Design review of a nanobody against a Kordia glycoside hydrolase family 13 N-terminal domain-containing protein

Target sequence: MKQLKIIVATLVLFSIASCVQETHEKSITFKVDMNAIDNAQNVGMKGNFTNPSWQKMIPLTDENNDGIYEVTIRRKTASNAIQFKFVNQNEHYELRDQPNRSLKLEYKPQTITYETIFDVKEATITTK

Starting nanobody (both chains are numbered sequentially, with no antibody scheme): EVQLVESGGGLVQAGGSLRLSCVASGISSNLGYMAWYRQPPGNERDWVATIFFEYKRYADSVKGRFTVSRDNAKNTLYLQMNSLEPEDTATYYCWDRSRRIWGQGTLVTVSS

Predicted structure:
Amino acid sequence: MKQLKIIVATLVLFSIASCVQETHEKSITFKVDMNAIDNAQNVGMKGNFTNPSWQKMIPLTDENNDGIYEVTIRRKTASNAIQFKFVNQNEHYELRDQPNRSLKLEYKPQTITYETIFDVKEATITTK
Amino acid sequence: EVQLVESGGGLVQAGGSLRLSCVASGISSNLGYMAWYRQPPGNERDWVATIFFEYKRYADSVKGRFTVSRDNAKNTLYLQMNSLEPEDTATYYCWDRSRRIWGQGTLVTVSS
């Protein structure tokens, strides 16, 4: 009975250690076209990768004055996807009653551009 | 090198129509995320229309009068402008959003 308990504990320890994955740096540029939106202000995004999750708004800015709001986010992660939505006026979510946006991530360093229109589920994704 | 060249601008009377073209060179057939902007004399550049996948979006000032379209086989973006008004006078630019490339512009003058 003691020898069986030791063997089981050893196997559990090996299993825990073998589940640790390396993190990889992601550089993701998000671009959302707000041109068709009345009163675009305090434009941002929330997602499962924010801290706190879905509560902290990451602001997007329109520095080019072309109605396209942008942010570049750099994170080290082992995640295989992120989920998010854009918001207007701090908390008015896009895509009402529709699924969150999802961006698949690969297990390697990536530079990604995600481009879309507010309230349009389709996006153009470019990976370098 | 990728380039955008607009054409089809000119002088037209109020109430008239023009069709602008924007030909893209040096790219594949995918013009997926394109827009038209215009710059009236002495003013800032204003958004006019966007085409993205099957979606088309228009500024309120041009809804019902302008139509954006594209022909991917010809790498060409179009703007059909109907019921033109003097306030539509501007230099019109096409914009490839994904590649961040502006065209050179084509001048549209609408006389009353």
């Amino acid at each position: 009975m003691k020898q069986l308990k030791i063997i089981v504990a050893t196997l559990v320890l090996f299993s825990i250690a073998s589940c640790v994955q390396e993190t990889h740096e992601k550089s993701i540029t998000f671009k959302v076209d707000m041109n068709a939106i009345d009163n675009a202000q305090n434009v941002g995004m929330k997602g499962n990768f924010t801290n706190p999750s879905w509560q902290k708004m990451i602001p997007l800015t329109d520095e080019n004055n072309d109605g396209i709001y942008e942010v570049t986010i750099r994170r080290k992660t082992a995640s295989n996807a992120i989920q998010f939505k854009f918001v207007n006026q701090n908390e008015h979510y896009e895509l009402r009653d529709q699924p969150n946006r999802s961006l698949k991530l690969e297990y390697k360093p990536q530079t990604i551009t995600y481009e879309t229109i507010f309230d349009v589920k389709e996006a153009t994704i470019t990976t370098k | 090198e990728v380039q955008l060249v607009e054409s089809g601008g000119g002088l037209v009377q109020a109430g008239g129509s023009l069709r602008l073209s924007c030909v893209a060179s040096g790219i594949s057939s995918n013009l997926g995320y394109m827009a038209w902007y215009r710059q009236p004399p002495g003013n800032e550049r204003d958004w006019v229309a966007t085409i993205f996948f099957e979606y088309k979006r228009y500024a309120d000032s041009v809804k019902g009068r302008f139509t954006v379209s594209r022909d991917n086989a010809k790498n060409t973006l179009y703007l059909q402008m109907n019921s033109l008004e003097p306030e539509d006078t501007a230099t019109y630019y096409c914009w490839d959003r994904s590649r961040r490339i502006w065209g050179q512009g084509t001048l549209v003058t609408v006389s009353s």

All structures and binding effects described here are computed, and none has been measured.

Trial 1 makes Y55V in CDR2 and S98V in CDR3, and predicted binding is reduced relative to the parent, the best design so far. Binder Tyr55 lies against target Val120 and Glu122 and hydrogen bonds to the latter, while binder Ser98 hydrogen bonds to target Glu115. Valine can make neither bond, and the variant has no reliable modelled pose.

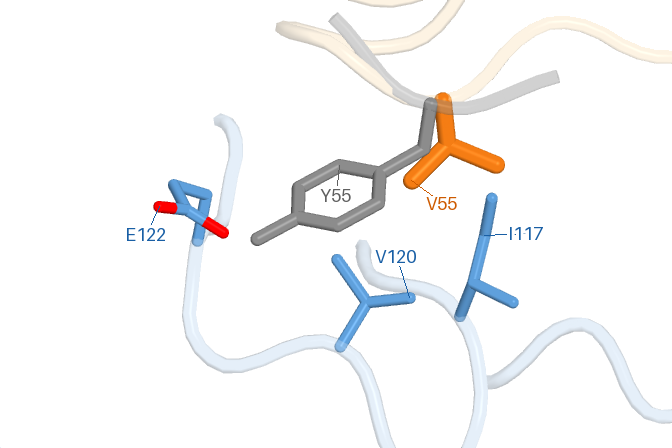
Y55V near target Ile117, Val120 and Glu122, with the old side chain gray, the new one orange and target residues blue. Only one of the repeated predictions is pictured each time, with dashes for its possible hydrogen bonds; the text follows the consensus of the predictions, so the two can differ.

Trial 2, Y33F/F52G/R97L, is predicted to be on par with the parent, which stays. Binder Tyr33 in CDR1 loses its hydrogen bond to target Asp33, and Leu97 in CDR3 keeps contact with target Ile68 but lacks arginine's salt bridge to Glu115. The pose shifts, and binder Phe33 takes over the patch Phe52 covered: target Thr116, Ile117, Val120, Glu122 and Ala123. One ring apparently stands in for another.

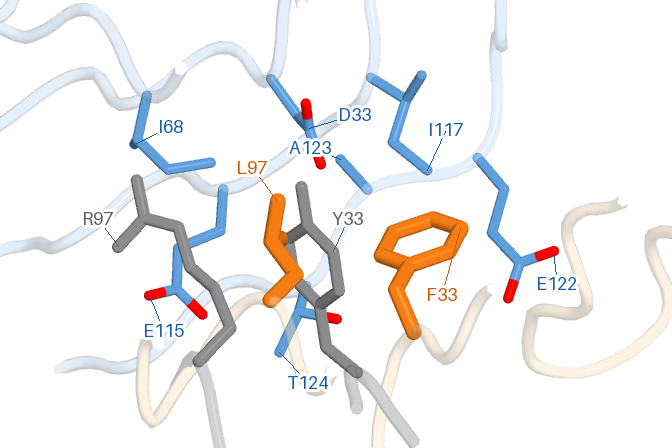
Y33F and R97L near target Asp33, Ile68, Glu115 and Ile117.

Trial 3, Y33F/F52Y/Y55W, is computed to bind more weakly than the parent. All three positions stay aromatic, but the hydroxyls that bond to target Asp33 and Glu122 are gone, and positions 52 and 55 grow. With no dependable pose, the loss cannot be traced to any one change.

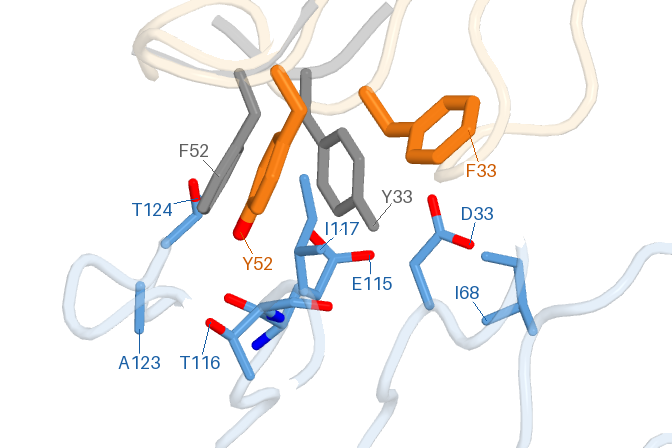
F52Y and Y33F near target Asp33, Thr116 and Ile117.

When Y55V is modelled alone in trial 4, the complex is destabilized. No convincing pose remains, which suggests that this parent relies on the tyrosine's contacts with target Val120 and Glu122.

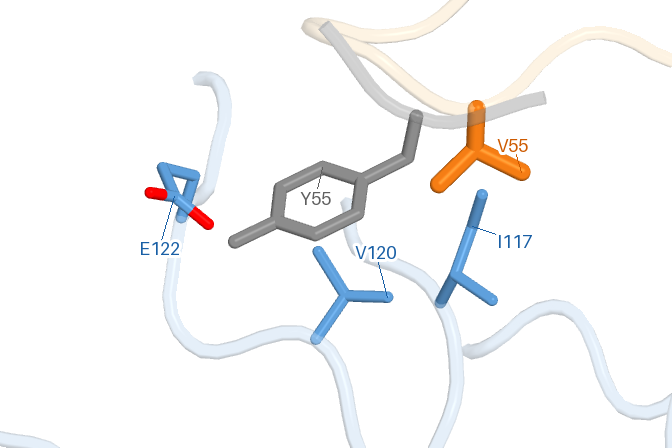
Y55V near target Ile117, Val120 and Glu122.

After R57K/R97A in trial 5, predicted binding is about unchanged, and the parent stays. Lys57 in CDR2 rests on target Ala36 as arginine did, while Ala97 only grazes target Ile68 and Glu115. Binder Tyr55 moves from target Glu122 to Ile117, and binder Arg100 gains a salt bridge to target Asp66, which may offset the one lost at 97.

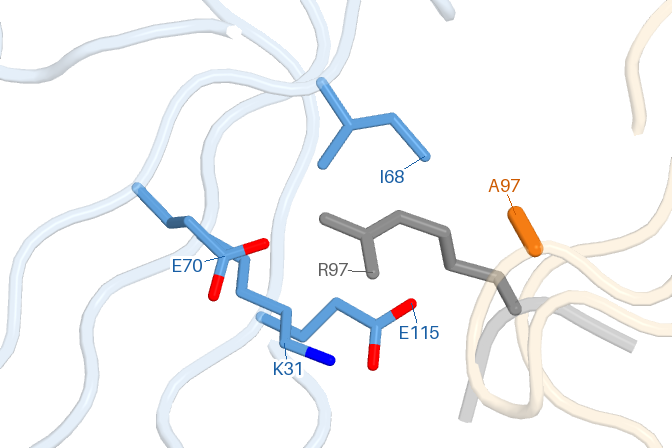
R97A near target Lys31, Ile68, Glu70 and Glu115.

Trial 6, T50K/F52I in CDR2, is expected to make the binder inferior to the parent. Binder Thr50 only brushes target Asp33 and Ile117, whereas Phe52 covers a broad patch. No trustworthy pose emerges. A long, charged lysine may fit poorly, or isoleucine may be a poor replacement for the flat ring.

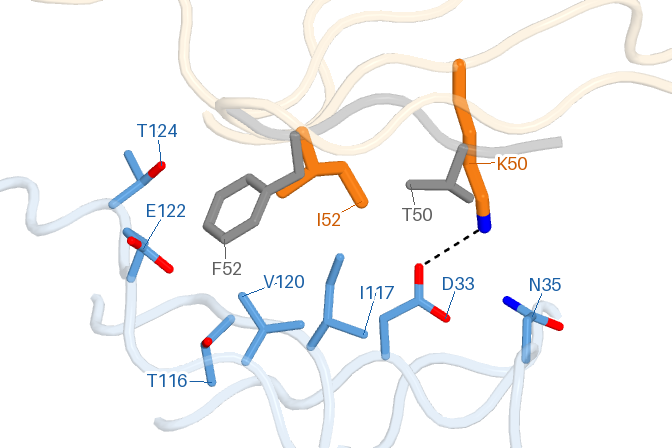
F52I and T50K near target Asp33, Thr116, Ile117 and Val120.

Trial 7, Y55T/R100N, comes out weaker than the parent in the prediction. It removes the binder's ring beside target Val120 and Glu122, along with the CDR3 arginine that pairs with target Glu70 but sits near the positive Lys31. The pose is too uncertain to separate the two effects.

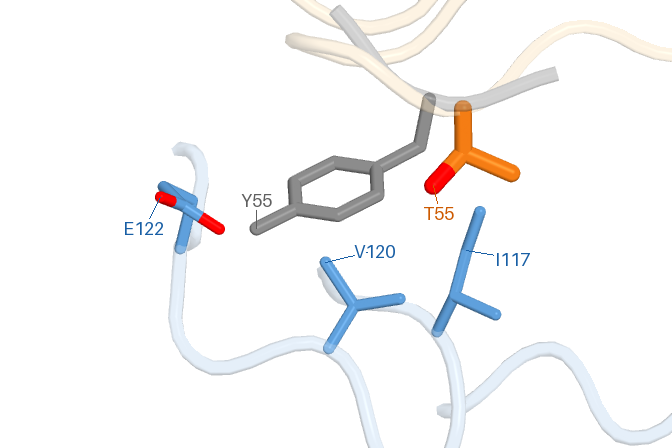
Y55T near target Ile117, Val120 and Glu122.

With Y55N/R57G/R97Q in trial 8, the modelled complex is destabilized. Three large binder side chains shrink, putting at risk the contacts with target Val120, Glu122, Ala36 and Ile68, and neutral glutamine cannot form a salt bridge to Glu115. No pose is firm enough to show which matters.

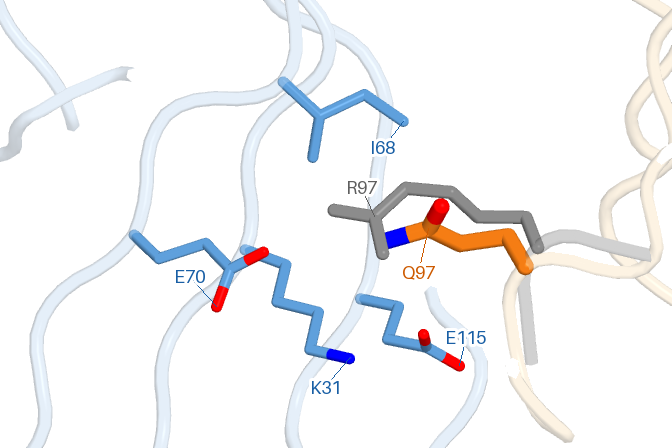
R97Q near target Lys31, Ile68, Glu70 and Glu115.

Trial 9 makes R97L alone, and predicted binding is reduced, with no settled pose. Leucine gives up the salt bridge to target Glu115. Trials 2 and 5 tolerate losing that bridge, so the cost seems to depend on the accompanying substitutions.

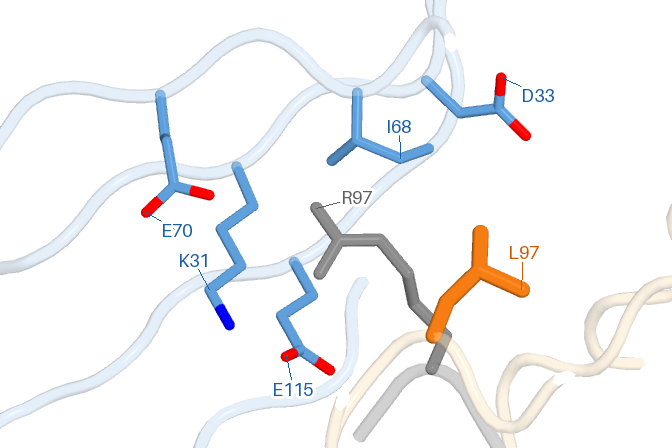
R97L near target Asp33, Ile68 and Glu115.

Trial 10, S98V alone, leaves the binder predicted to be inferior to the parent. Valine replaces the hydroxyl that bonds to target Glu115 with a branched, nonpolar group, and the model finds no reliable pose. A small hydrogen bond donor probably suits this carboxylate better.

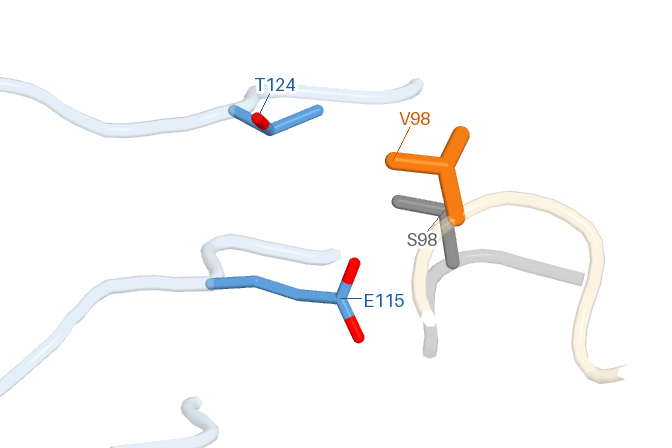
S98V near target Glu115 and Thr124.

Trial 11, G32I in CDR1, is computed to bind more strongly than the parent and replaces it. Binder Gly32 has no steady target contact. Ile32 just reaches target Thr124, and binder Phe53 now packs against that residue too. Since the direct contact is so light, isoleucine may help by restricting the loop or supporting the ring.

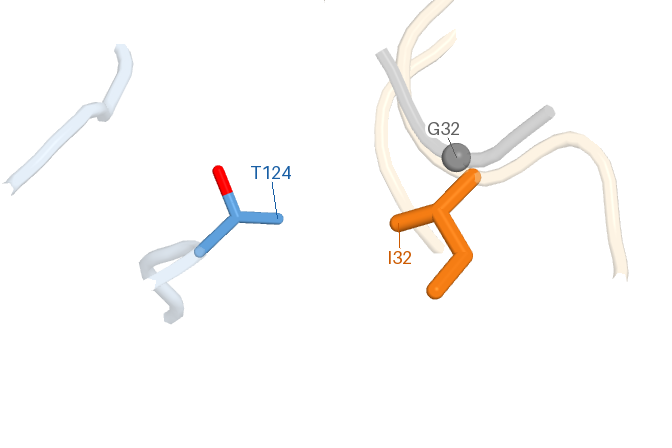
G32I near target Thr124.

When S29E/Y55V/R57K is modelled in trial 12, the complex is stabilized, and this variant becomes the parent. Position 29 in CDR1 stays clear of the target, and Lys57 keeps the contact with target Ala36. Val55 holds target Val120 but lets go of Glu122, and binder Arg100 makes a salt bridge to target Glu70 that the parent lacked. These contacts do not clearly explain the gain, but Y55V, harmful in trial 4, is acceptable alongside Ile32, Glu29 and Lys57.

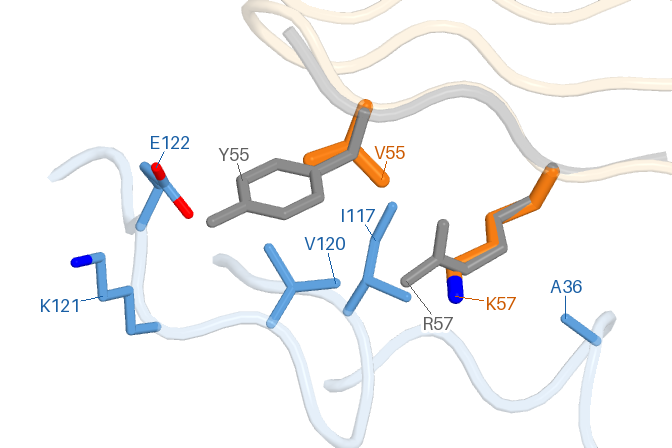
Y55V and R57K near target Ala36, Val120 and Glu122.

After T50I/R97Y in trial 13, predicted binding is sharply reduced. In this parent, binder Arg97 forms its salt bridge with target Asp33. Tyr97 keeps only a hydrogen bond there, though it still packs against target Ile68. Ile50 merely skims target Asp33, Asn35 and Ile117, and the binder's framework Tyr37 loses its hydrogen bond to Asn35. Added bulk at either site may be disturbing the fit.

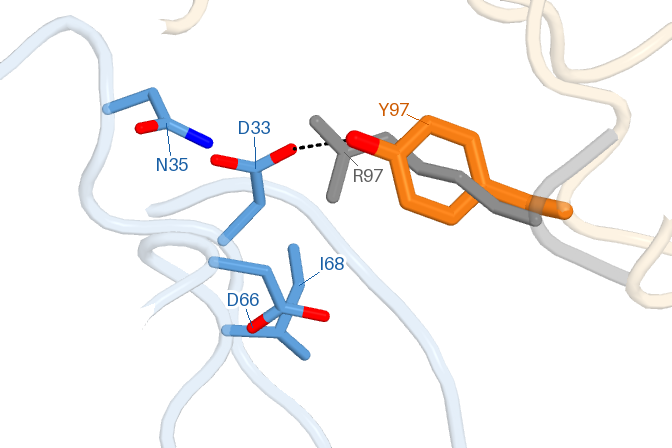
R97Y near target Asp33, Asn35, Asp66 and Ile68.

Trial 14, R97L/R100N, is predicted to make the binder far superior to the parent, and both substitutions are carried forward. The salt bridges to target Asp33 and Glu70 disappear, as does the like-charge approach to Lys31. Leu97 stays on target Ile68, and Asn100 has no steady contact. Binder Trp95 now packs against target Asp66 and Ile68, and Phe53 gains Ala123. Removing two long, charged side chains plausibly lets the surfaces close. Both substitutions appeared in earlier losses, and neither is isolated here.

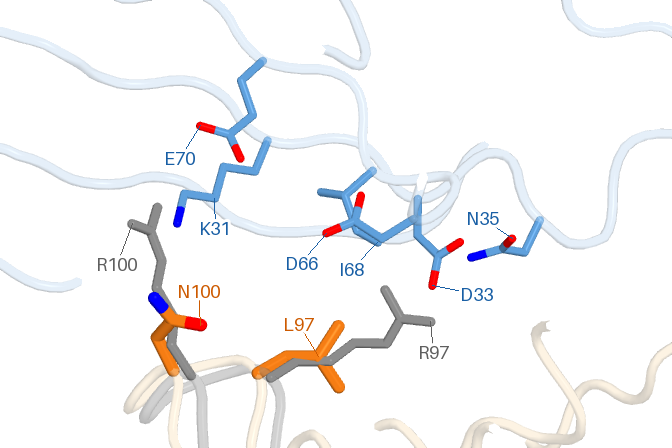
R97L and R100N near target Lys31, Asp33, Ile68 and Glu70.

Trial 15, I32K/V55T/L97R, is much weaker than the parent in the prediction. Arg97 makes salt bridges to target Asp33 and Glu115, and Thr55 still meets target Val120. However, Lys32 loses the light touch on target Thr124, and binder Phe53 slips off Ala123. The new charge pairs evidently do not make up for the combined changes.

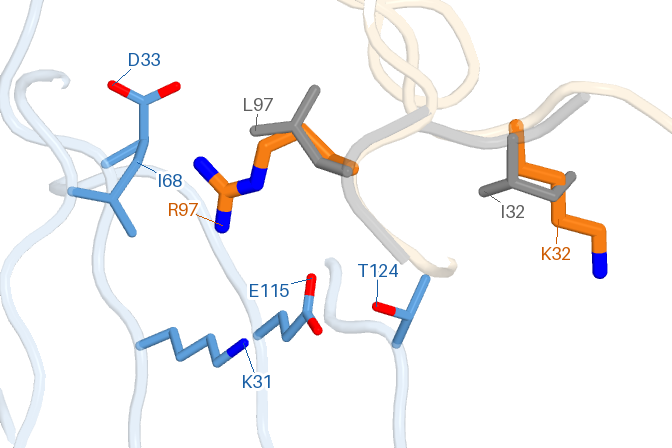
L97R and I32K near target Asp33, Ile68, Glu115 and Thr124.

With S28N/N100K in trial 16, the modelled complex is strongly destabilized. Position 28 in CDR1 has no steady contact before or after. Lys100 pairs with target Asp66 and Glu70 but lies near Lys31, while binder Tyr37 loses its packing on Asp66 and Trp95 comes away from Asp66 and Ile68. This mirrors trial 14, suggesting that a positive residue at 100 competes with more useful aromatic packing.

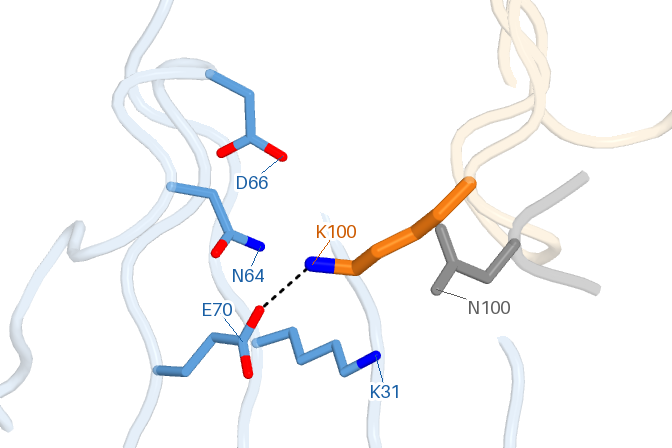
N100K near target Lys31, Asp66 and Glu70.

After F53R in trial 17, predicted binding is reduced. Binder Phe53 in CDR2 spans target Glu122, Ala123 and Thr124. Arginine keeps the packing only on Glu122 and adds a hydrogen bond to the Ala123 backbone, while binder Phe52 loses target Thr116. Broad ring contact appears to be worth more than that bond.

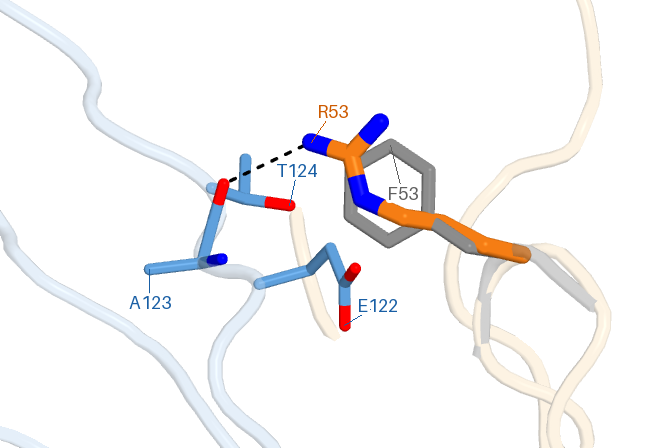
F53R near target Glu122, Ala123 and Thr124.

Trial 18, Y33D/F53Y/L97K, is expected to make the binder far inferior to the parent. Binder Tyr33 bonds to target Asp33 and packs against Glu115, whereas aspartate does neither and puts a negative charge beside Glu115. Like arginine, Tyr53 trades packing on target Ala123 and Thr124 for a backbone hydrogen bond. Lys97 pairs with target Asp33 but leaves Ile68. All three may contribute.

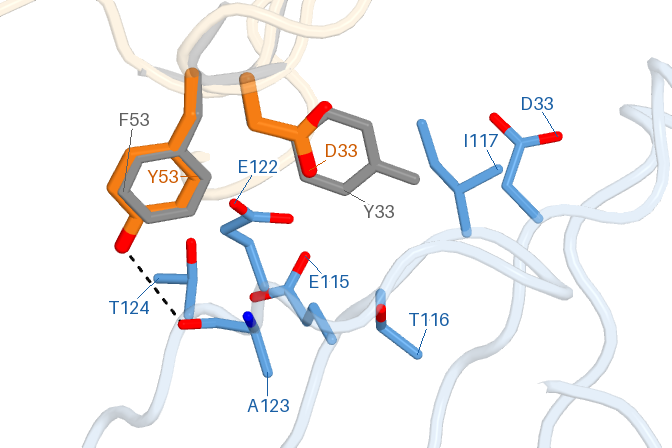
F53Y and Y33D near target Asp33, Glu115, Glu122 and Ala123.

The best design is that of trial 14, carrying S29E/G32I/Y55V/R57K/R97L/R100N. It has a confidently modelled interface and is predicted to bind far better than the start.

Its sequence is: EVQLVESGGGLVQAGGSLRLSCVASGISENLIYMAWYRQPPGNERDWVATIFFEVKKYADSVKGRFTVSRDNAKNTLYLQMNSLEPEDTATYYCWDLSRNIWGQGTLVTVSS

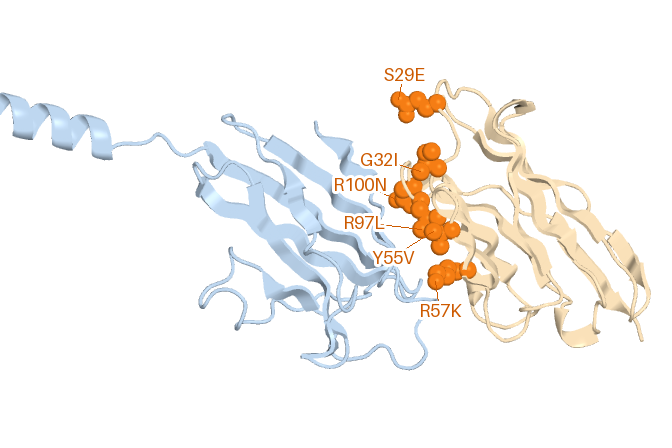
The whole final complex, with the target pale blue, the binder pale orange and side chains that differ from the start as orange spheres.

For this target, the predictions favor broad aromatic packing with a few hydrogen bonds. Binder Phe52 and Phe53 together cover target Thr116, Ile117, Val120 and Glu122 through Thr124, with isoleucine preferred over glycine at nearby position 32. Binder Trp95 and Leu97 supply nonpolar surface for target Ile68. Binder Tyr33 and Ser98 provide hydroxyls for target Asp33 and Glu115. Framework Tyr37, Trp47 and Glu44 hold target Asn35, Ala36, Asn65 and Asp66, though none was varied. In the best design, valine at binder position 55 suffices for target Val120, as does lysine at 57 for Ala36.

In that setting, the predictions favor keeping binder positions 97 and 100 neutral, since variants that restore salt bridges there lose packing and fare much worse. They also argue against valine at 98, arginine at 53 and, less directly, an acid at 33 or a larger residue at 50. Y55V and R97L are each predicted to weaken the starting nanobody yet both belong to the best design, so a substitution is worth retesting once the parent changes.